A minibinder against NEURL4, swap by swap

A phenylalanine stands out from a strand of human Neuralized-like protein 4 (NEURL4), sharing its surface with a glutamate, a leucine and a valine. A helical minibinder of 93 residues is modelled against this site. Every structure and outcome here is a computed prediction, untested by experiment.

Target sequence: TLEFLENHGKNILLSNGNRTATRVASYNQGIVVINQPLVPQLLVQVRIDFLNRQWTSSLVLGVITCAPERLNFPASACALKRAAWLLRGRGVFHNGLKICEKFGPNLDTCPEGTILGLRLDSSGGLHLHVNGVDQGVAVPDVPQPCHALVDLYGQCEQVTIVNP

Starting binder: SDALRLFFEARRIIEEGGDPEEALKKAKEAFELFIKEGDLEFAAFTAVVIVELLKKLGKDPEEIKKWIEIAIELAEKAGNKLLVRIARKLEKE

Predicted structure:
Amino acid sequence: TLEFLENHGKNILLSNGNRTATRVASYNQGIVVINQPLVPQLLVQVRIDFLNRQWTSSLVLGVITCAPERLNFPASACALKRAAWLLRGRGVFHNGLKICEKFGPNLDTCPEGTILGLRLDSSGGLHLHVNGVDQGVAVPDVPQPCHALVDLYGQCEQVTIVNP
Amino acid sequence: SDALRLFFEARRIIEEGGDPEEALKKAKEAFELFIKEGDLEFAAFTAVVIVELLKKLGKDPEEIKKWIEIAIELAEKAGNKLLVRIARKLEKE
């Protein structure tokens, strides 16, 4: 069963059988990780449940390639240098650098109720899904094993894992 | 849910530097609804927020002690080790 790992950012409260993550303070310290590595045929989906529009930036999606269970998470996912490939706003980021200026939709404008998905294809390409629609390959060859990551940053106060 | 909406309203007041009495009222309302819904994890965390507000407002130490005990009890009932640690830290502060 897909759940968020109990190792997570300091401002996260897990609930609903560890399928719901809520950032209960501040604007950061909201990193959560899915408990199973991504494999072909696995679509990890989260629904945006609560947003606070006072912030300009919203959640970050991505993958980490290091073992997540004992990792010390930084305040934001963008500090996860070589270990992470991240979707933020419209861009794709790795090693603290924007490697793609414009990929899928702007995550900062996704409303409550949006379902965001991540999966690997058979070639190791990382796909973003938005409300069931495949947005294409964000990262062409992600090292494996890797785990899906959500950073409940800024606007994003709650997400829930949902079945495809 | 109405409980979670009240919780975030209280949190926003706190973070925006608003009236802590208003935040406390909303947090207590959220707490009651979380209890009614059986959401022990959010009830426990809301109790932690209530303690922090009571301390900020300089309220009666007896009331503060009661809310700390409530937070610990609910966190233990929920089986949430992190919440137990957070709640017990309040006893030391």

On the binder's first helix, F8 rests against target F50 and E157, F7 and R11 meet target V24, and R12 pairs with target E157. From other helices, binder F42, F45 and L83 cover the patch around target L13 and V24. Each step makes swaps in the template, the best binder so far, and is judged against it.

The first step is E15Q/D39N. Binder E15 hydrogen-bonds to the backbone of target S26, while D39, in a loop, has no lasting contact. The pair is expected to make little difference, so the template stays. The binder shifts: Q15 meets target F50 and N52 and bonds to the L51 backbone, and N39 grazes target S15. Contacts with target V24 are lost elsewhere, perhaps cancelling the gains.

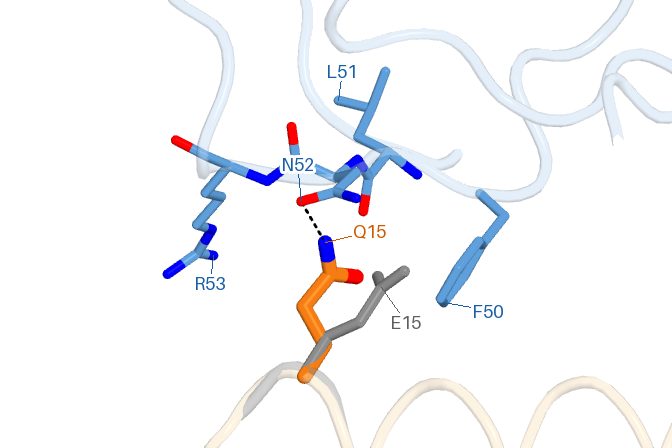
E15Q near target F50, L51 and N52, with the old binder overlaid on the new pose (old side chain gray, new orange, target residues blue). Throughout, dashed lines are the polar contacts of just the one model drawn; some don't hold up in repeat predictions, and the text doesn't count them.

R12H replaces the arginine that forms a salt bridge with target E157. This is expected to hurt. No reliable pose emerges, plausibly because histidine is shorter and mostly uncharged, a poor partner for glutamate.

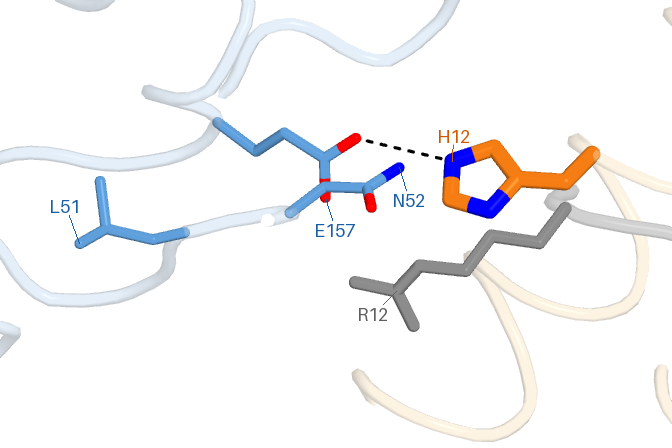
R12H beside target L51, N52 and E157.

D39N/F45L combines the loop swap with a change on the third helix, where F45 lies against target V24. Together they are expected to hurt, and the binder's placement becomes uncertain. Leucine may cover the valine less fully than the ring does.

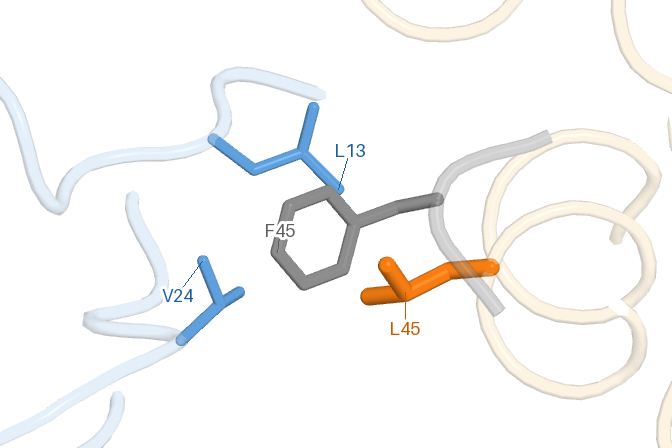
F45L with target L13 and V24.

In D39N/L83F, the second swap falls on the fifth helix, where L83 touches target L13. The pair is expected to hurt. With no dependable pose, one can only suspect that phenylalanine is too bulky there.

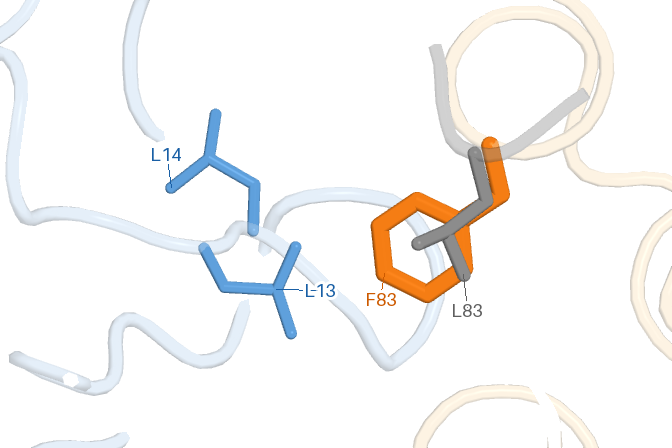
L83F near target L13 and L14, with the old binder overlaid on the new pose.

D39N/V49L alters the loop and the third helix at positions with no steady hold on the target. The expected effect is neutral, and the starting design remains the template. Neither new residue gains a contact, which may be why.

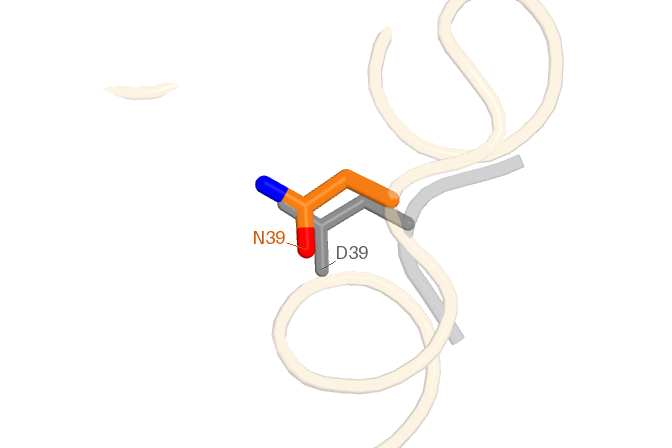
D39N, with no target residue close enough to draw.

Next comes D39N/K81E, where K81, on the fifth helix, also lacks a steady contact. This step is expected to help, and both swaps enter the template. Neither new residue engages the target, so contacts do not explain the gain.

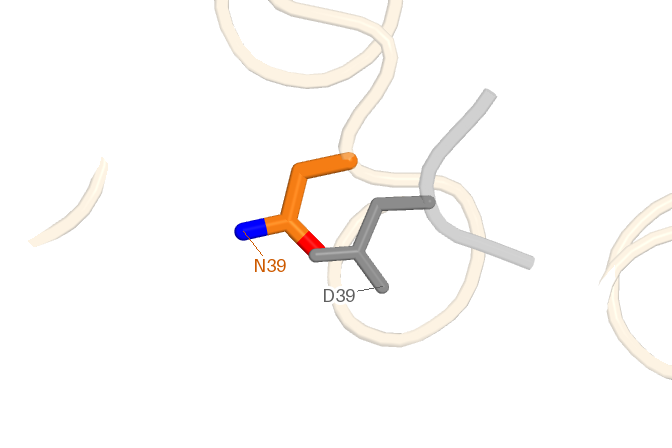
The D39N swap, without nearby target residues.

T46A/V48A/E81K trims two third-helix residues and restores the lysine, all at positions without stable target contacts. It is expected to hurt badly. The binder can no longer be placed with confidence; the small alanines might weaken the packing that supports its third helix.

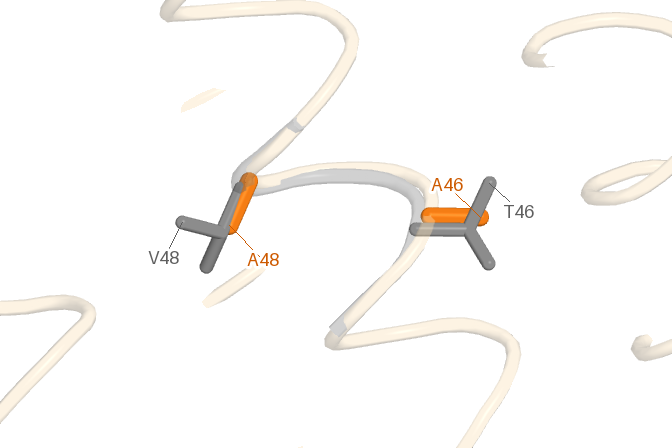
T46A and V48A, with the old binder overlaid on the new pose and no target residue nearby.

V49F/E52D/E81K likewise changes binder residues that have no regular partner on the target. The combination is expected to hurt and yields no trustworthy pose. A disturbed third helix is possible, but no single swap can be blamed.

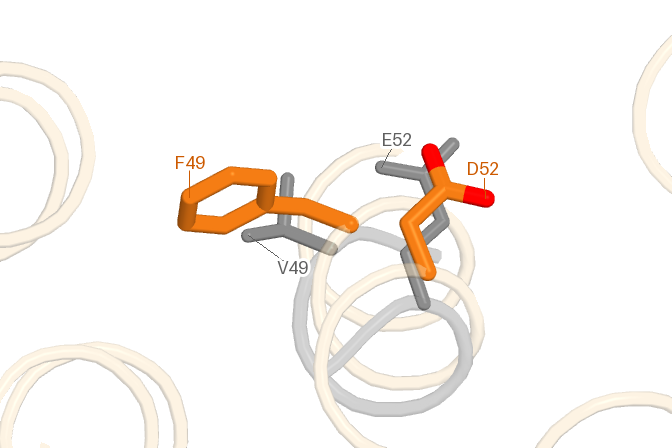
V49F and E52D, with no target residue in range.

R12Y/E81K revisits the arginine paired with target E157, along with the noncontacting position 81. These swaps are expected to hurt greatly, and the pose is unresolved. Tyrosine, like histidine, lacks arginine's dependable positive charge, which suggests that the salt bridge matters.

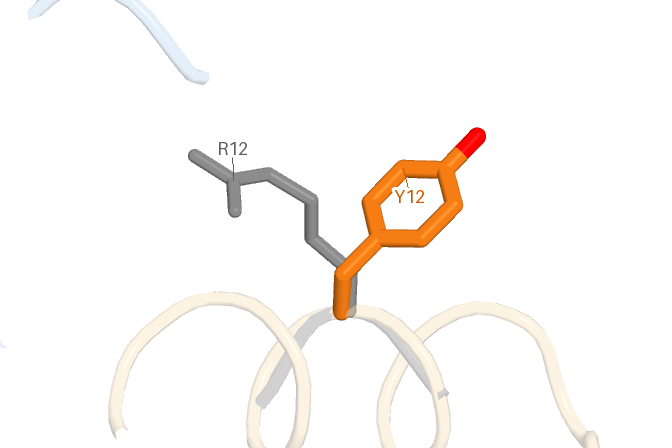
R12Y, with the old binder overlaid on the new pose and no target residue close by.

L4Q/R5M changes the start of the first helix, where both residues brush target F50 and L4 also brushes Q158. The step is expected to hurt. No clear pose results, though polar glutamine may suit the aromatic neighbour less well than leucine.

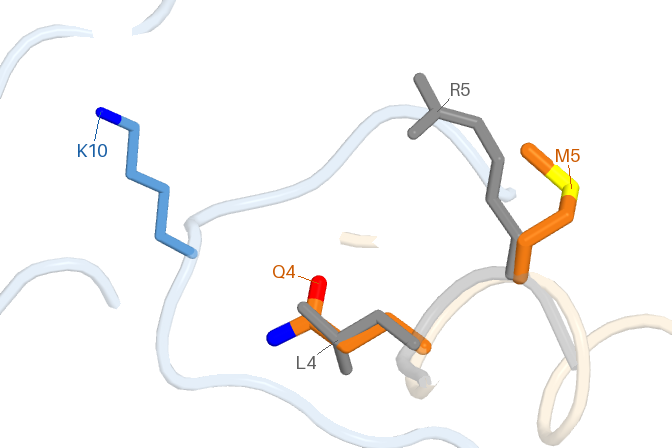
L4Q and R5M near target K10, with the old binder overlaid on the new pose.

A3R/E81K/K89E rearranges charge on the first and fifth helices, at positions without persistent target contacts. It is expected to hurt, leaving the template unchanged. The placement is uncertain, and the contacts offer no explanation.

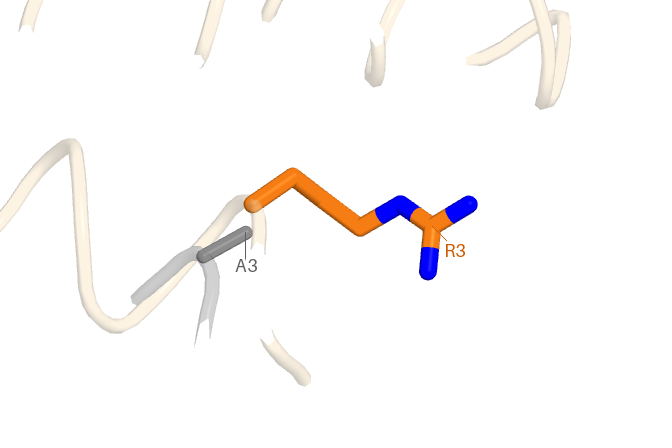
A3R, with no target residue near enough to show.

L4Y/E81K restores the noncontacting lysine and puts a ring where L4 only skims target F50 and Q158. It is expected to help greatly and becomes the template. Y4 packs against both and hydrogen-bonds to target S15, although binder E15 loses its bond to target S26. The ring's fuller contact is the likely benefit, but L4Y is not tested alone.

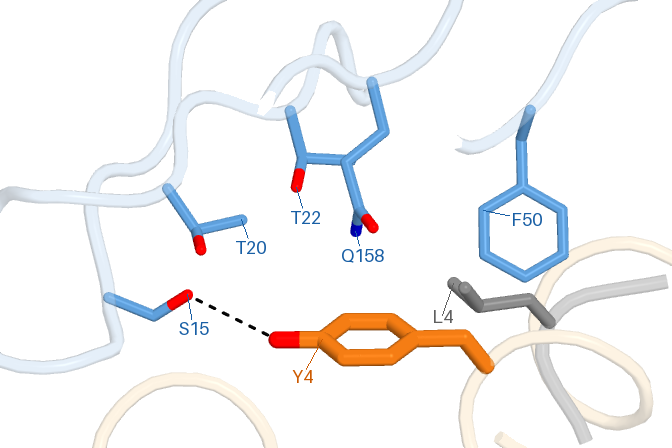
L4Y among target S15, T22, F50 and Q158.

Y4F/E41N/L82W/R85E/I86L changes that tyrosine, the E41 that leans on target S15, and three fifth-helix residues without steady contacts. The set is expected to help substantially, and all five are carried forward. F4 keeps target F50 but gives up S15 and Q158. N41 lies against target L13 and hydrogen-bonds to the L14 backbone, W82 grazes target L13 and V24, and E85 and L86 make no lasting contact. Asparagine's amide may suit the strand backbone, though the credit cannot be divided.

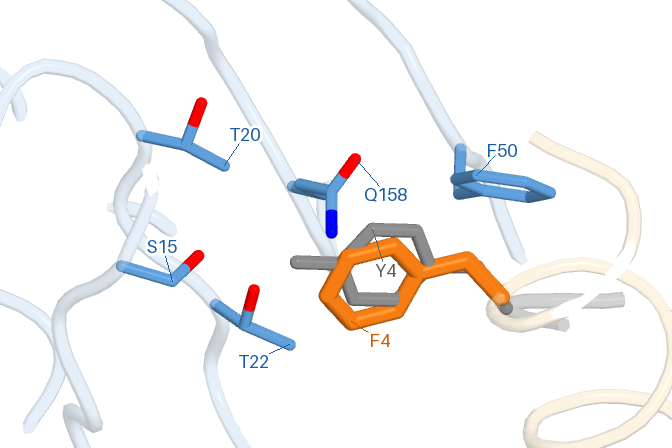
Y4F among target S15, T22, F50 and Q158.

E16R/N41E/L83I alters the noncontacting E16, the N41 that meets target L13 and L14, and the L83 beside target L13. It is expected to hurt and is not kept. E41 only skims those residues and loses the backbone bond, I83 still meets L13, and R16 finds no partner. The lost bond is a plausible cause, though not an isolated one.

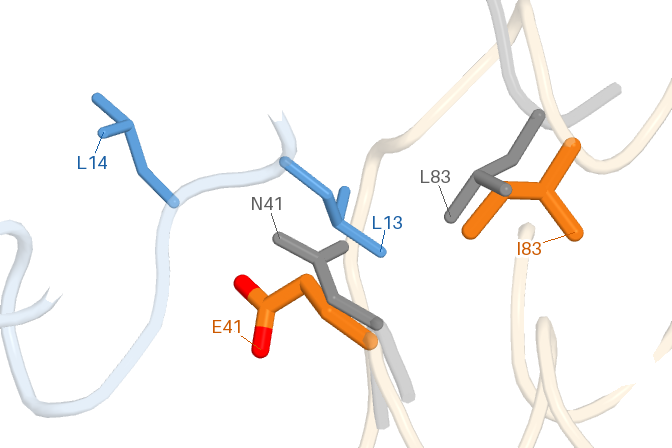
N41E and L83I beside target L13 and L14.

R11M replaces an arginine that now hydrogen-bonds to the backbones of target R23 and S26, rests on V24 and forms a salt bridge with E157, despite the nearby positive charge of R23. This single swap is expected to hurt severely. M11 retains only a glancing contact with target V24, probably because methionine offers length without arginine's charge or hydrogen-bond donors.

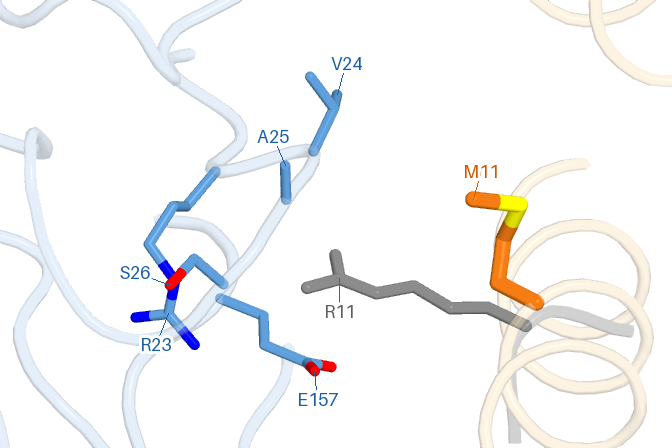
R11M with target R23, V24, S26 and E157.

The best design is the template left by the five-swap step. It carries L4F/D39N/E41N/L82W/R85E/I86L relative to the start and is predicted to be far better, with a confidently modelled interface.

Final binder: SDAFRLFFEARRIIEEGGDPEEALKKAKEAFELFIKEGNLNFAAFTAVVIVELLKKLGKDPEEIKKWIEIAIELAEKAGNKWLVELARKLEKE

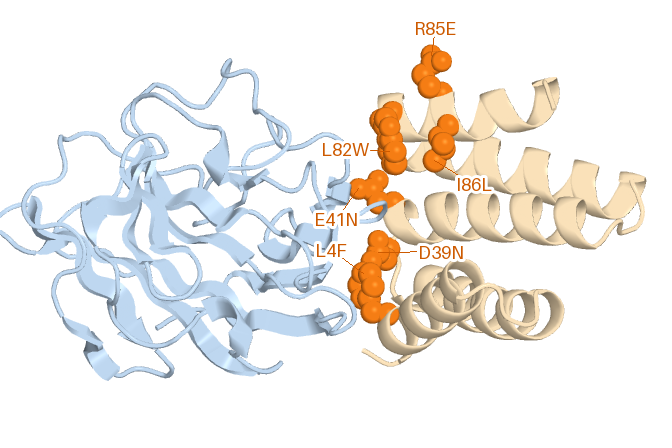
The final complex, with the target pale blue, the binder pale orange and side chains that differ from the start as orange spheres.

For this target, the predictions favor arginines at binder positions 11 and 12, both reaching target E157, with R11 also bonding to the target backbone. These have the clearest support, since each is replaced on its own. The predictions also favor aromatic rings at binder positions 4 and 8 against target F50, and a hydrophobic cover of binder F42, F45 and L83 over target L13 and V24. At binder position 41 they lean toward asparagine, which bonds to the backbone of target L14. They argue against giving up either arginine and, on the weaker evidence of combined swaps, against glutamine at 4, a smaller residue at 45, a ring at 83 or alanines at 46 and 48.